The target is the chemotaxis protein CheW from Geobacteraceae, an adaptor that couples chemoreceptors to the kinase CheA.

Target sequence, possibly a single domain of the protein: MSEKAAHRDIQLVTFLMDGEEYGMDVMQVREIICLPEINRAQNAPPYLEGMINLRGSIVPVVSLRKRLGMPQVDHDLDTRIAVMMFGGSQVGFIIDSISEVMRVKPGEIQPASDTIGQNWIAGILNLERLVVVVDLEKLGVV

The binder is a 112-residue nanobody with this starting sequence: EVQLVESGGGLVQAGGSLRLSCVASGIAISKLQPAWYRQPPGNERDWVATIYKRLTFYADSVKGRFTVSRDNAKNTLYLQMNSLEPEDTATYYCWDYRRKIWGQGTLVTVSS

Co-folded model of the target and the binder:
């Protein structure tokens, strides 16, 4: 392994949604928190669960299951909010559970041959398991 | 019992085409996360192609020549292989990431 490759490795935080594993860039994650009380918003998109007060900041909370059209399930003890930082704004995403942090080389992420309509999917890792690498900022919820 | 069964392999001349099929049984293929792998003689299994939702992903060595597709009504994953080269000689396997199961494999031999 070259010294240059080690400096350009990408760290992913992986999480589960409906039994599938997804990875997001650790640099976009501000923190992972347990599910707090959410202040519901009126006249908002269905996937916007509401707002939370995170140490004085008001952060919108998005249901990733609803945004992606997945079956709805009850939250449990593993349910988390991934608080993401997008261009100075914070957005929380409800995820089924957090999995792990993994280091990958940029060339290990295999891009799609065509991303029309699915630009939030950056690629896949096809190691011993499938991890779908995503860029949640491209979901356009903020 | 969930099973994956490949077919369509055979002997073909370089430049030729083959279409492989992987039929799922015991579960709807729409509930699986299938992919194609191949194992060249004397080598490890290499990833070939994956279909995820409407997106397709290919190993660099097969891009532009191979097309993966899925027909949910026939419960089948396909691999269309065009412009075959002798280096494509391998046993081709269907794999499912969700159930962690392999098919039995189908042999493709590309002669020069």
């Amino acid at each position: 392994m070259s010294e240059k490759a080690a400096h350009r490795d990408i760290q992913l935080v992986t999480f589960l949604m409906d039994g599938e594993e997804y990875g997001m860039d650790v640099m976009q994650v501000r923190e992972i928190i347990c599910l707090p009380e959410i202040n519901r918003a009126q006249n908002a998109p269905p996937y916007l669960e509401g707002m939370i007060n995170l140490r004085g900041s008001i952060v919108p909370v998005v249901s990733l299951r609803k945004r992606l059209g997945m079956p709805q399930v009850d939250h449990d003890l593993d349910t988390r909010i991934a608080v993401m930082m997008f261009g100075g704004s914070q957005v929380g995403f409800i995820i089924d559970s957090i999995s792990e942090v993994m280091r990958v080389k940029p060339g290990e992420i295999q891009p799609a041959s065509d991303t029309i309509g699915q630009n939030w999917i950056a690629g896949i890792l096809n190691l011993e398991r499938l991890v779908v690498v995503v860029d949640l900022e491209k979901l356009g919820v903020v | 019992e969930v099973q994956l069964v490949e077919s369509g392999g055979g002997l073909v001349q370089a430049g030729g085409s083959l279409r492989l099929s992987c039929v799922a049984s015991g579960i709807a293929i729409s509930k699986l996360q299938p992919a194609w792998y191949r194992q060249p003689p004397g080598n490890e299994r290499d990833w070939v192609a994956t279909i995820y939702k409407r997106l397709t992903f290919y190993a660099d060595s097969v891009k532009g020549r191979f097309t993966v597709s899925r027909d949910n009504a026939k419960n089948t994953l396909y691999l269309q292989m065009n412009s075959l080269e002798p280096e494509d000689t391998a046993t081709y396997y269907c794999w499912d990431y969700r159930r962690k199961i392999w098919g039995q494999g189908t042999l493709v031999t590309v002669s020069s």

The site combines strand residues of the target (Glu20, Tyr22, Gly123, Ile124, Val132) with loop residues, including Gln110 to Asp114, Gln118, Ile121 and Asn126 to Leu130. The starting nanobody meets it mostly through CDR2, with further contacts from CDR1, CDR3 and the framework. Numbering runs sequentially along each chain and follows no antibody scheme.

All structures and changes in binding here are computed, and none has been checked by measurement. Each design adds one mutation to the parent, meaning the best design so far.

## Design 1: Phe57→Trp

Phe57, in the binder's CDR2, lies against target Pro111, Ala112, Gly123 and Ile124. The Phe57→Trp variant's predicted affinity for the target decreases. The complex cannot be modelled reliably, so the tryptophan's contacts are unknown. The indole may be too large for the space that the phenyl ring occupies. The starting design remains the parent.

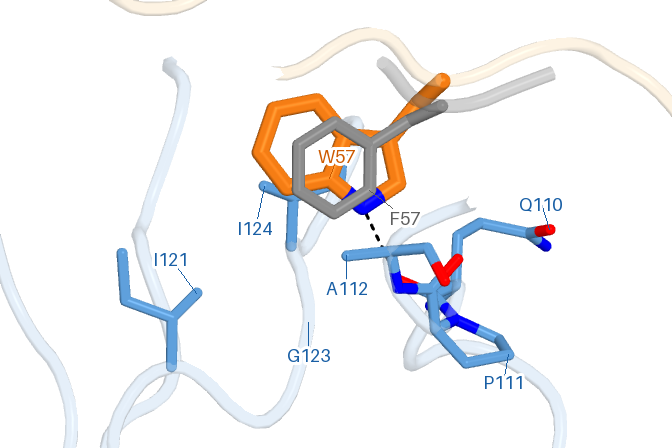
Phe57→Trp, with the old side chain in gray, the new one in orange and target residues, including Pro111, Ala112, Gly123 and Ile124, in blue. Here and below, any dashes link polar atoms that lie close in one sampled model; the description keeps to bonds found in a majority of the models.

## Design 2: Arg98→Lys

Arg98 in CDR3 rests on target Glu20, forms a salt bridge with it and hydrogen-bonds to the backbone of target Asp18. With Arg98→Lys, predicted binding improves. The lysine keeps the positive charge but only grazes target Asp18 and Gly19, so the contacts do not explain the gain. Lys98 is carried forward.

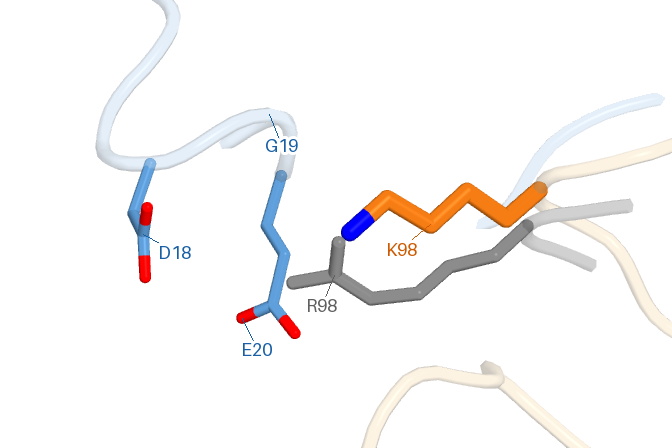
Arg98→Lys beside target Asp18, Gly19 and Glu20.

## Design 3: Tyr52→Asn

Tyr52 in CDR2 hydrogen-bonds to target Glu20 and Tyr22, and lies against both as well as Ile121 and Val132. Incorporating Tyr52→Asn is expected to reduce affinity.

Of those partners, asparagine keeps only Glu20, and the nanobody shifts on the target. Binder Trp47 reaches target Ile124, and binder Lys53 gains a salt bridge and a hydrogen bond to target Asp18. However, binder Thr50 and Leu55 leave target Ile124 and Ala112 respectively, and binder Thr56 loses its backbone pairing with target Ser113. The aromatic ring probably helps seat CDR2 by covering hydrophobic surface that a short amide cannot reach. The parent is unchanged.

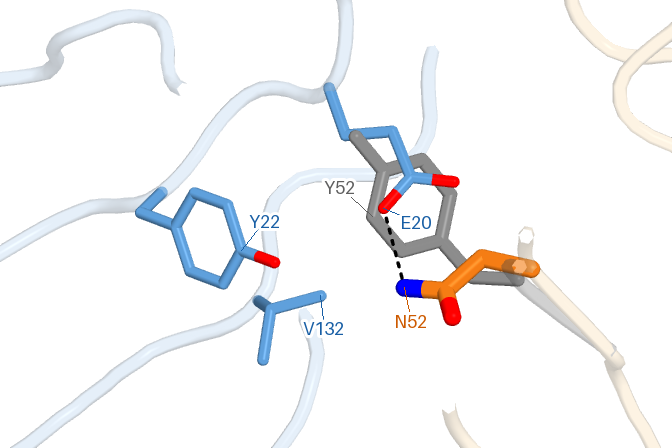
Tyr52→Asn near target Glu20, Tyr22 and Val132, with the parent superimposed on the new pose.

## Design 4: Arg54→Leu

Arg54 in CDR2 makes only glancing contact with target Gln118. The Arg54→Leu variant is compared with the parent, and its computed binding is judged about equivalent. Leucine finds no lasting partner on the target, which suggests that the arginine's charge contributes little and that a hydrophobic replacement has nothing to cover. The mutation is not kept.

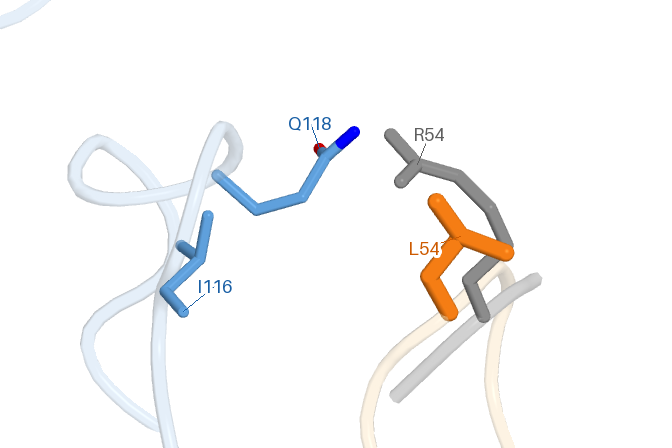
Arg54→Leu with target Ile116 and Gln118.

## Design 5: Ala28→Pro

Ala28 in CDR1 has no persistent contact with the target. If Ala28→Pro were made, binding would probably be untouched, according to the prediction. Proline also stays off the target, although binder Tyr97 picks up a contact with target Asn126. The loop seems to accept a more rigid residue without benefiting from it. Ala28 stays.

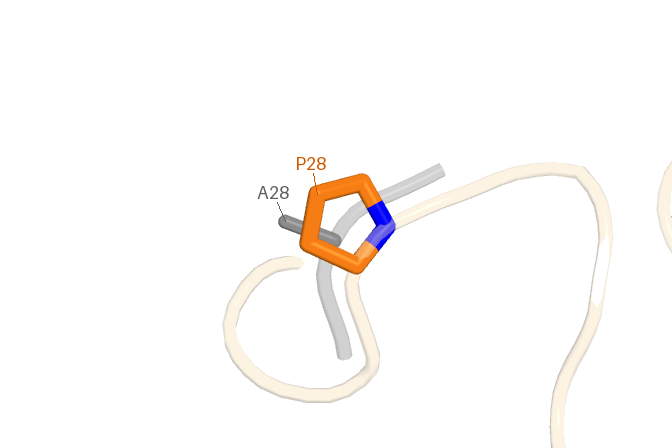
Ala28→Pro, with no target residue near enough to draw.

## Design 6: Thr50→Met

Thr50 in CDR2 sits against target Ile124. The Thr50→Met variant's predicted affinity drops sharply. No dependable arrangement of the complex emerges, so the cause is uncertain. One plausible reading is that the short, branched threonine fits a tight space over Ile124, where a long methionine would push the surfaces apart. Thr50 is retained.

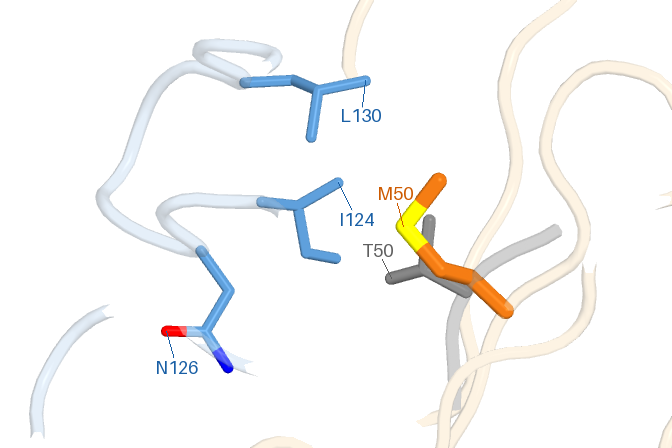
Thr50→Met near target Ile124, Asn126 and Leu130.

## Design 7: Leu55→Phe

In the parent, Leu55 of CDR2 touches target Ala112 and Ile121. With Leu55→Phe, modelled binding weakens. The ring keeps Ile121 and meets target Gln118, but gives up Ala112. A broad, rigid side chain may fit these target loop residues less well than leucine does, even though both are hydrophobic. The mutation is dropped.

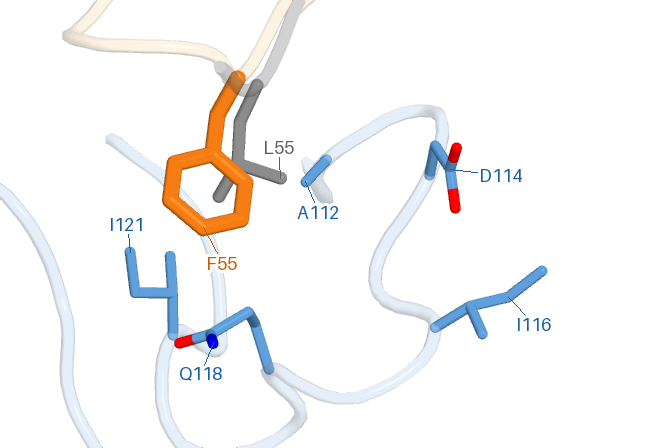
Leu55→Phe among target Ala112, Asp114, Ile116, Gln118 and Ile121.

## Design 8: Pro34→Leu

Pro34 in CDR1 does not consistently touch the target. Incorporating Pro34→Leu is predicted to leave affinity essentially unaltered. Leucine makes no stable contact either. A hydrogen bond appears between binder Tyr37 and target Asn126, but brings no evident net benefit. The parent keeps Pro34.

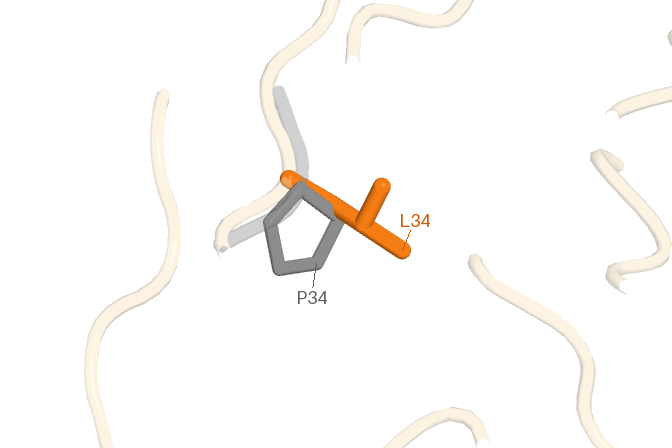
Pro34→Leu, with no target residue within drawing range.

## Design 9: Tyr97→Phe

Tyr97 in CDR3 lies against target Arg129 and Leu130 and, in this parent, hydrogen-bonds to target Asn126. Set against the parent, the Tyr97→Phe variant is computed to bind about equally well. Phenylalanine loses the hydrogen bond but touches all three residues, so the ring appears to matter more than its hydroxyl. Tyr97 stays.

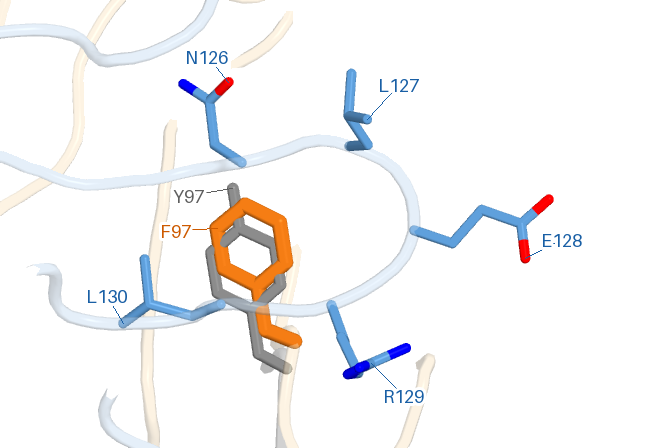
Tyr97→Phe beside the target loop from Asn126 to Leu130.

## Design 10: Leu55→Gln

This mutation puts a polar side chain where binder Leu55 meets target Ala112 and Ile121. With Leu55→Gln in place, binding is expected to stay much the same. Glutamine keeps both contacts and adds target Gln118. Taken with the phenylalanine result, this suggests that modest bulk and flexibility count for more here than hydrophobicity. The mutation is not adopted.

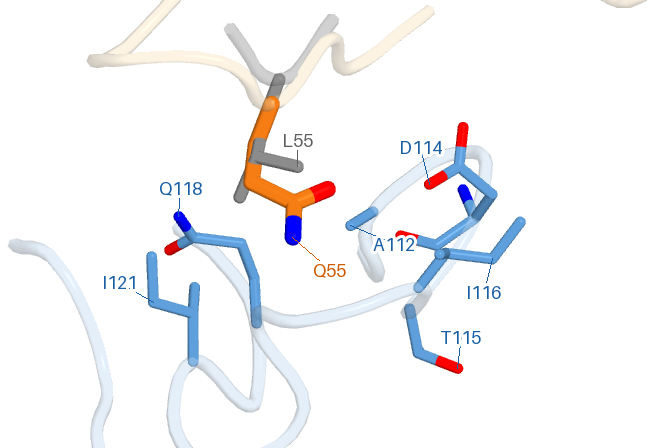
Leu55→Gln with nearby target residues, including Ala112, Gln118 and Ile121.

## Design 11: Phe57→Leu

Binder Phe57 covers target Pro111, Ala112, Gly123 and Ile124, and this mutation exchanges its ring for a branched aliphatic group. The Phe57→Leu variant's computed affinity falls by a large margin.

The nanobody repositions, and leucine lies instead on target Asp114, Ile121 and Val132. Binder Trp47 moves onto target Ala112 and Ile124, and binder Tyr37 hydrogen-bonds to target Asn126. Meanwhile, binder Gln33 and Thr50 lose target Leu130 and Ile124 respectively, and binder Tyr52 loses its hydrogen bond to target Glu20.

Glycine has no side chain, so the surface at target Gly123 plausibly suits a flat ring. Since tryptophan also fares worse, size seems to matter along with flatness. Phe57 is retained.

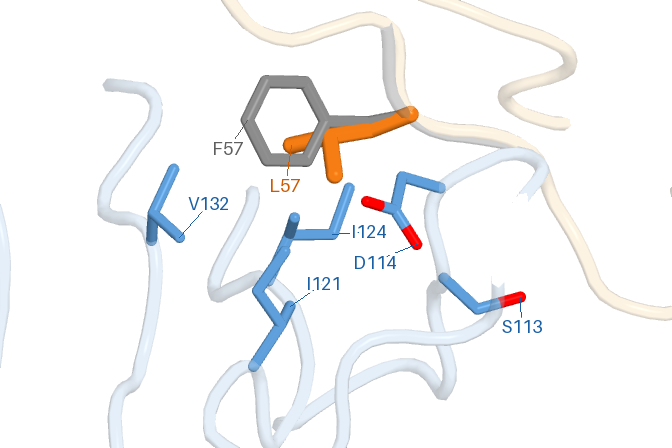
Phe57→Leu near target Ser113, Asp114, Ile121, Ile124 and Val132, with the parent overlaid on the new pose.

## Design 12: Arg54→Gly

This mutation removes the side chain of binder Arg54, which just brushes target Gln118. With Arg54→Gly, predicted binding improves. Glycine has no regular contact of its own, but neighbouring binder Lys53 gains a backbone hydrogen bond to Gln118.

Leucine also removes the charge and makes little difference, so the likelier cause is glycine's backbone freedom, which may let CDR2 turn more comfortably. Gly54 joins Lys98 in the parent.

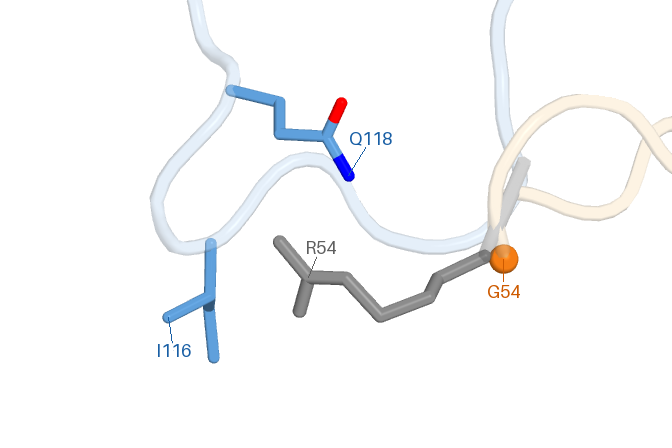
Arg54→Gly near target Ile116 and Gln118.

## Design 13: Tyr52→Trp

Binder Tyr52 now hydrogen-bonds to target Glu20 and Tyr22 and rests on Glu20 and Val132. Incorporating Tyr52→Trp is predicted to boost affinity.

Tryptophan keeps a hydrogen bond to Glu20, gives up the one to Tyr22, and spreads over target Glu20, Tyr22, Ile121, Leu130 and Val132. Binder Gln33 also gains a hydrogen bond to Glu20, while the bond from binder Lys53 to target Gln118 disappears. The indole probably suits this spot because it covers more hydrophobic surface and still offers a hydrogen-bond donor, whereas asparagine offers little beyond the donor. Trp52 is carried forward.

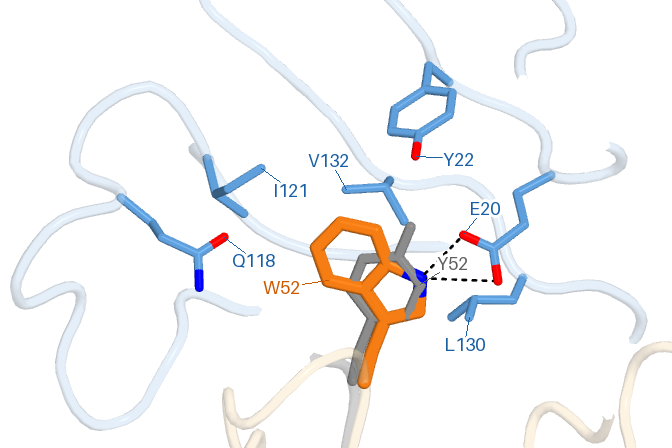
Tyr52→Trp among target Glu20, Tyr22, Gln118, Ile121, Leu130 and Val132.

## Design 14: Tyr97→Gly

Binder Tyr97 leans on target Arg129 and Leu130 in the current parent. The Tyr97→Gly variant is assessed against that parent, and its predicted binding is judged far worse. Glycine holds neither contact. The hydrogen bonds from binder Gln33 to target Glu20 and from binder Lys100 to the backbone of target Glu128 are also lost. The ring likely both covers the target loop and steadies its own neighbours, and glycine may loosen CDR3 further. The mutation is discarded.

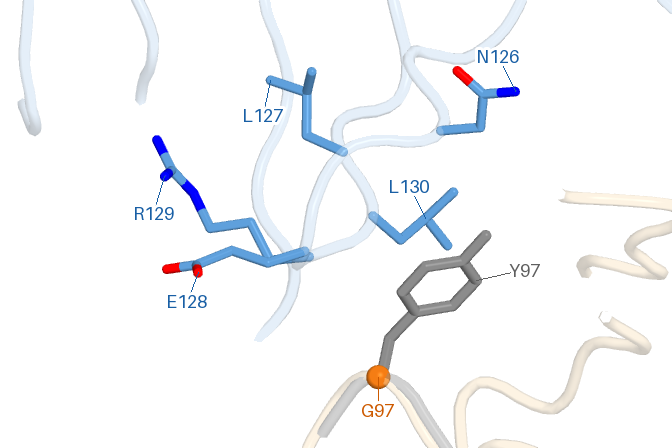
Tyr97→Gly alongside target Asn126 through Leu130.

## Design 15: Tyr97→Trp

Here the ring of binder Tyr97, which contacts target Arg129 and Leu130, is enlarged. If Tyr97→Trp were made, the prediction is that binding would be severely compromised. Tryptophan touches every target residue from Asn126 to Leu130, but binder Trp52 loses its contact with Leu130. The two indoles may compete for room around that leucine, although the contacts alone do not account for so large a drop. Tyr97 is retained.

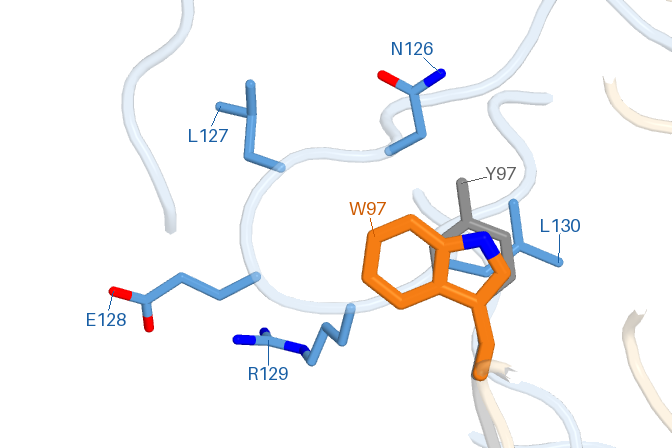
Tyr97→Trp with target Asn126, Leu127, Glu128, Arg129 and Leu130.

## The resulting nanobody

The best design is Design 13, which carries Tyr52→Trp, Arg54→Gly and Arg98→Lys. It is predicted to bind far better than the starting nanobody, and its interface is modelled with confidence.

Final sequence: EVQLVESGGGLVQAGGSLRLSCVASGIAISKLQPAWYRQPPGNERDWVATIWKGLTFYADSVKGRFTVSRDNAKNTLYLQMNSLEPEDTATYYCWDYKRKIWGQGTLVTVSS

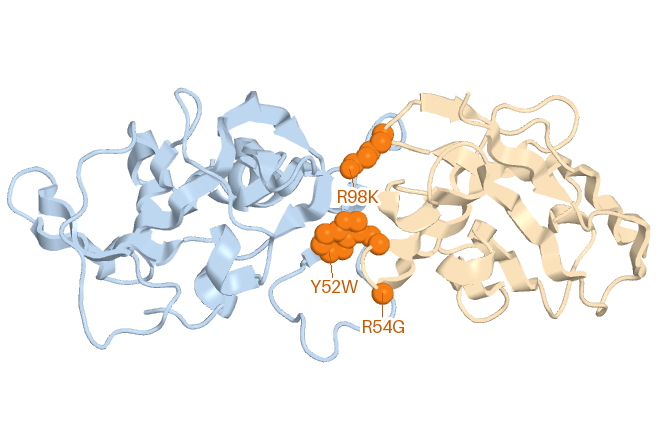
The whole final complex, with the target in pale blue, the binder in pale orange and the mutated positions Trp52, Gly54 and Lys98 as orange spheres.

## What CheW asks of a binder

The predictions favor an interface carried by three aromatic binder residues, each sized to its own patch. Position 52 does best with tryptophan, which covers target Ile121, Leu130 and Val132 while hydrogen-bonding to Glu20. Position 57 prefers phenylalanine over target Pro111, Ala112, Gly123 and Ile124. Position 97 takes a single ring, tyrosine or phenylalanine, against target Arg129 and Leu130.

Around these, the predictions favor a compact threonine at binder position 50, leucine or glutamine at 55, and glycine at 54. Lysine is preferred to arginine at 98, for reasons the contacts leave open. The final model also has polar links from binder Thr56 to target Ser113, from binder Gln33 and Lys53 to target Glu20, and from binder Lys100 to the backbone of target Glu128, though none of these binder positions is tested by mutation.

The substitutions to avoid are the bulkier ones tried at 50, 55, 57 and 97, and those that remove the ring at 52, 57 or 97. The mutations at 28 and 34, away from the target, offer no predicted gain. Across this site, the fit of a side chain appears to be a better guide than how many target residues it touches.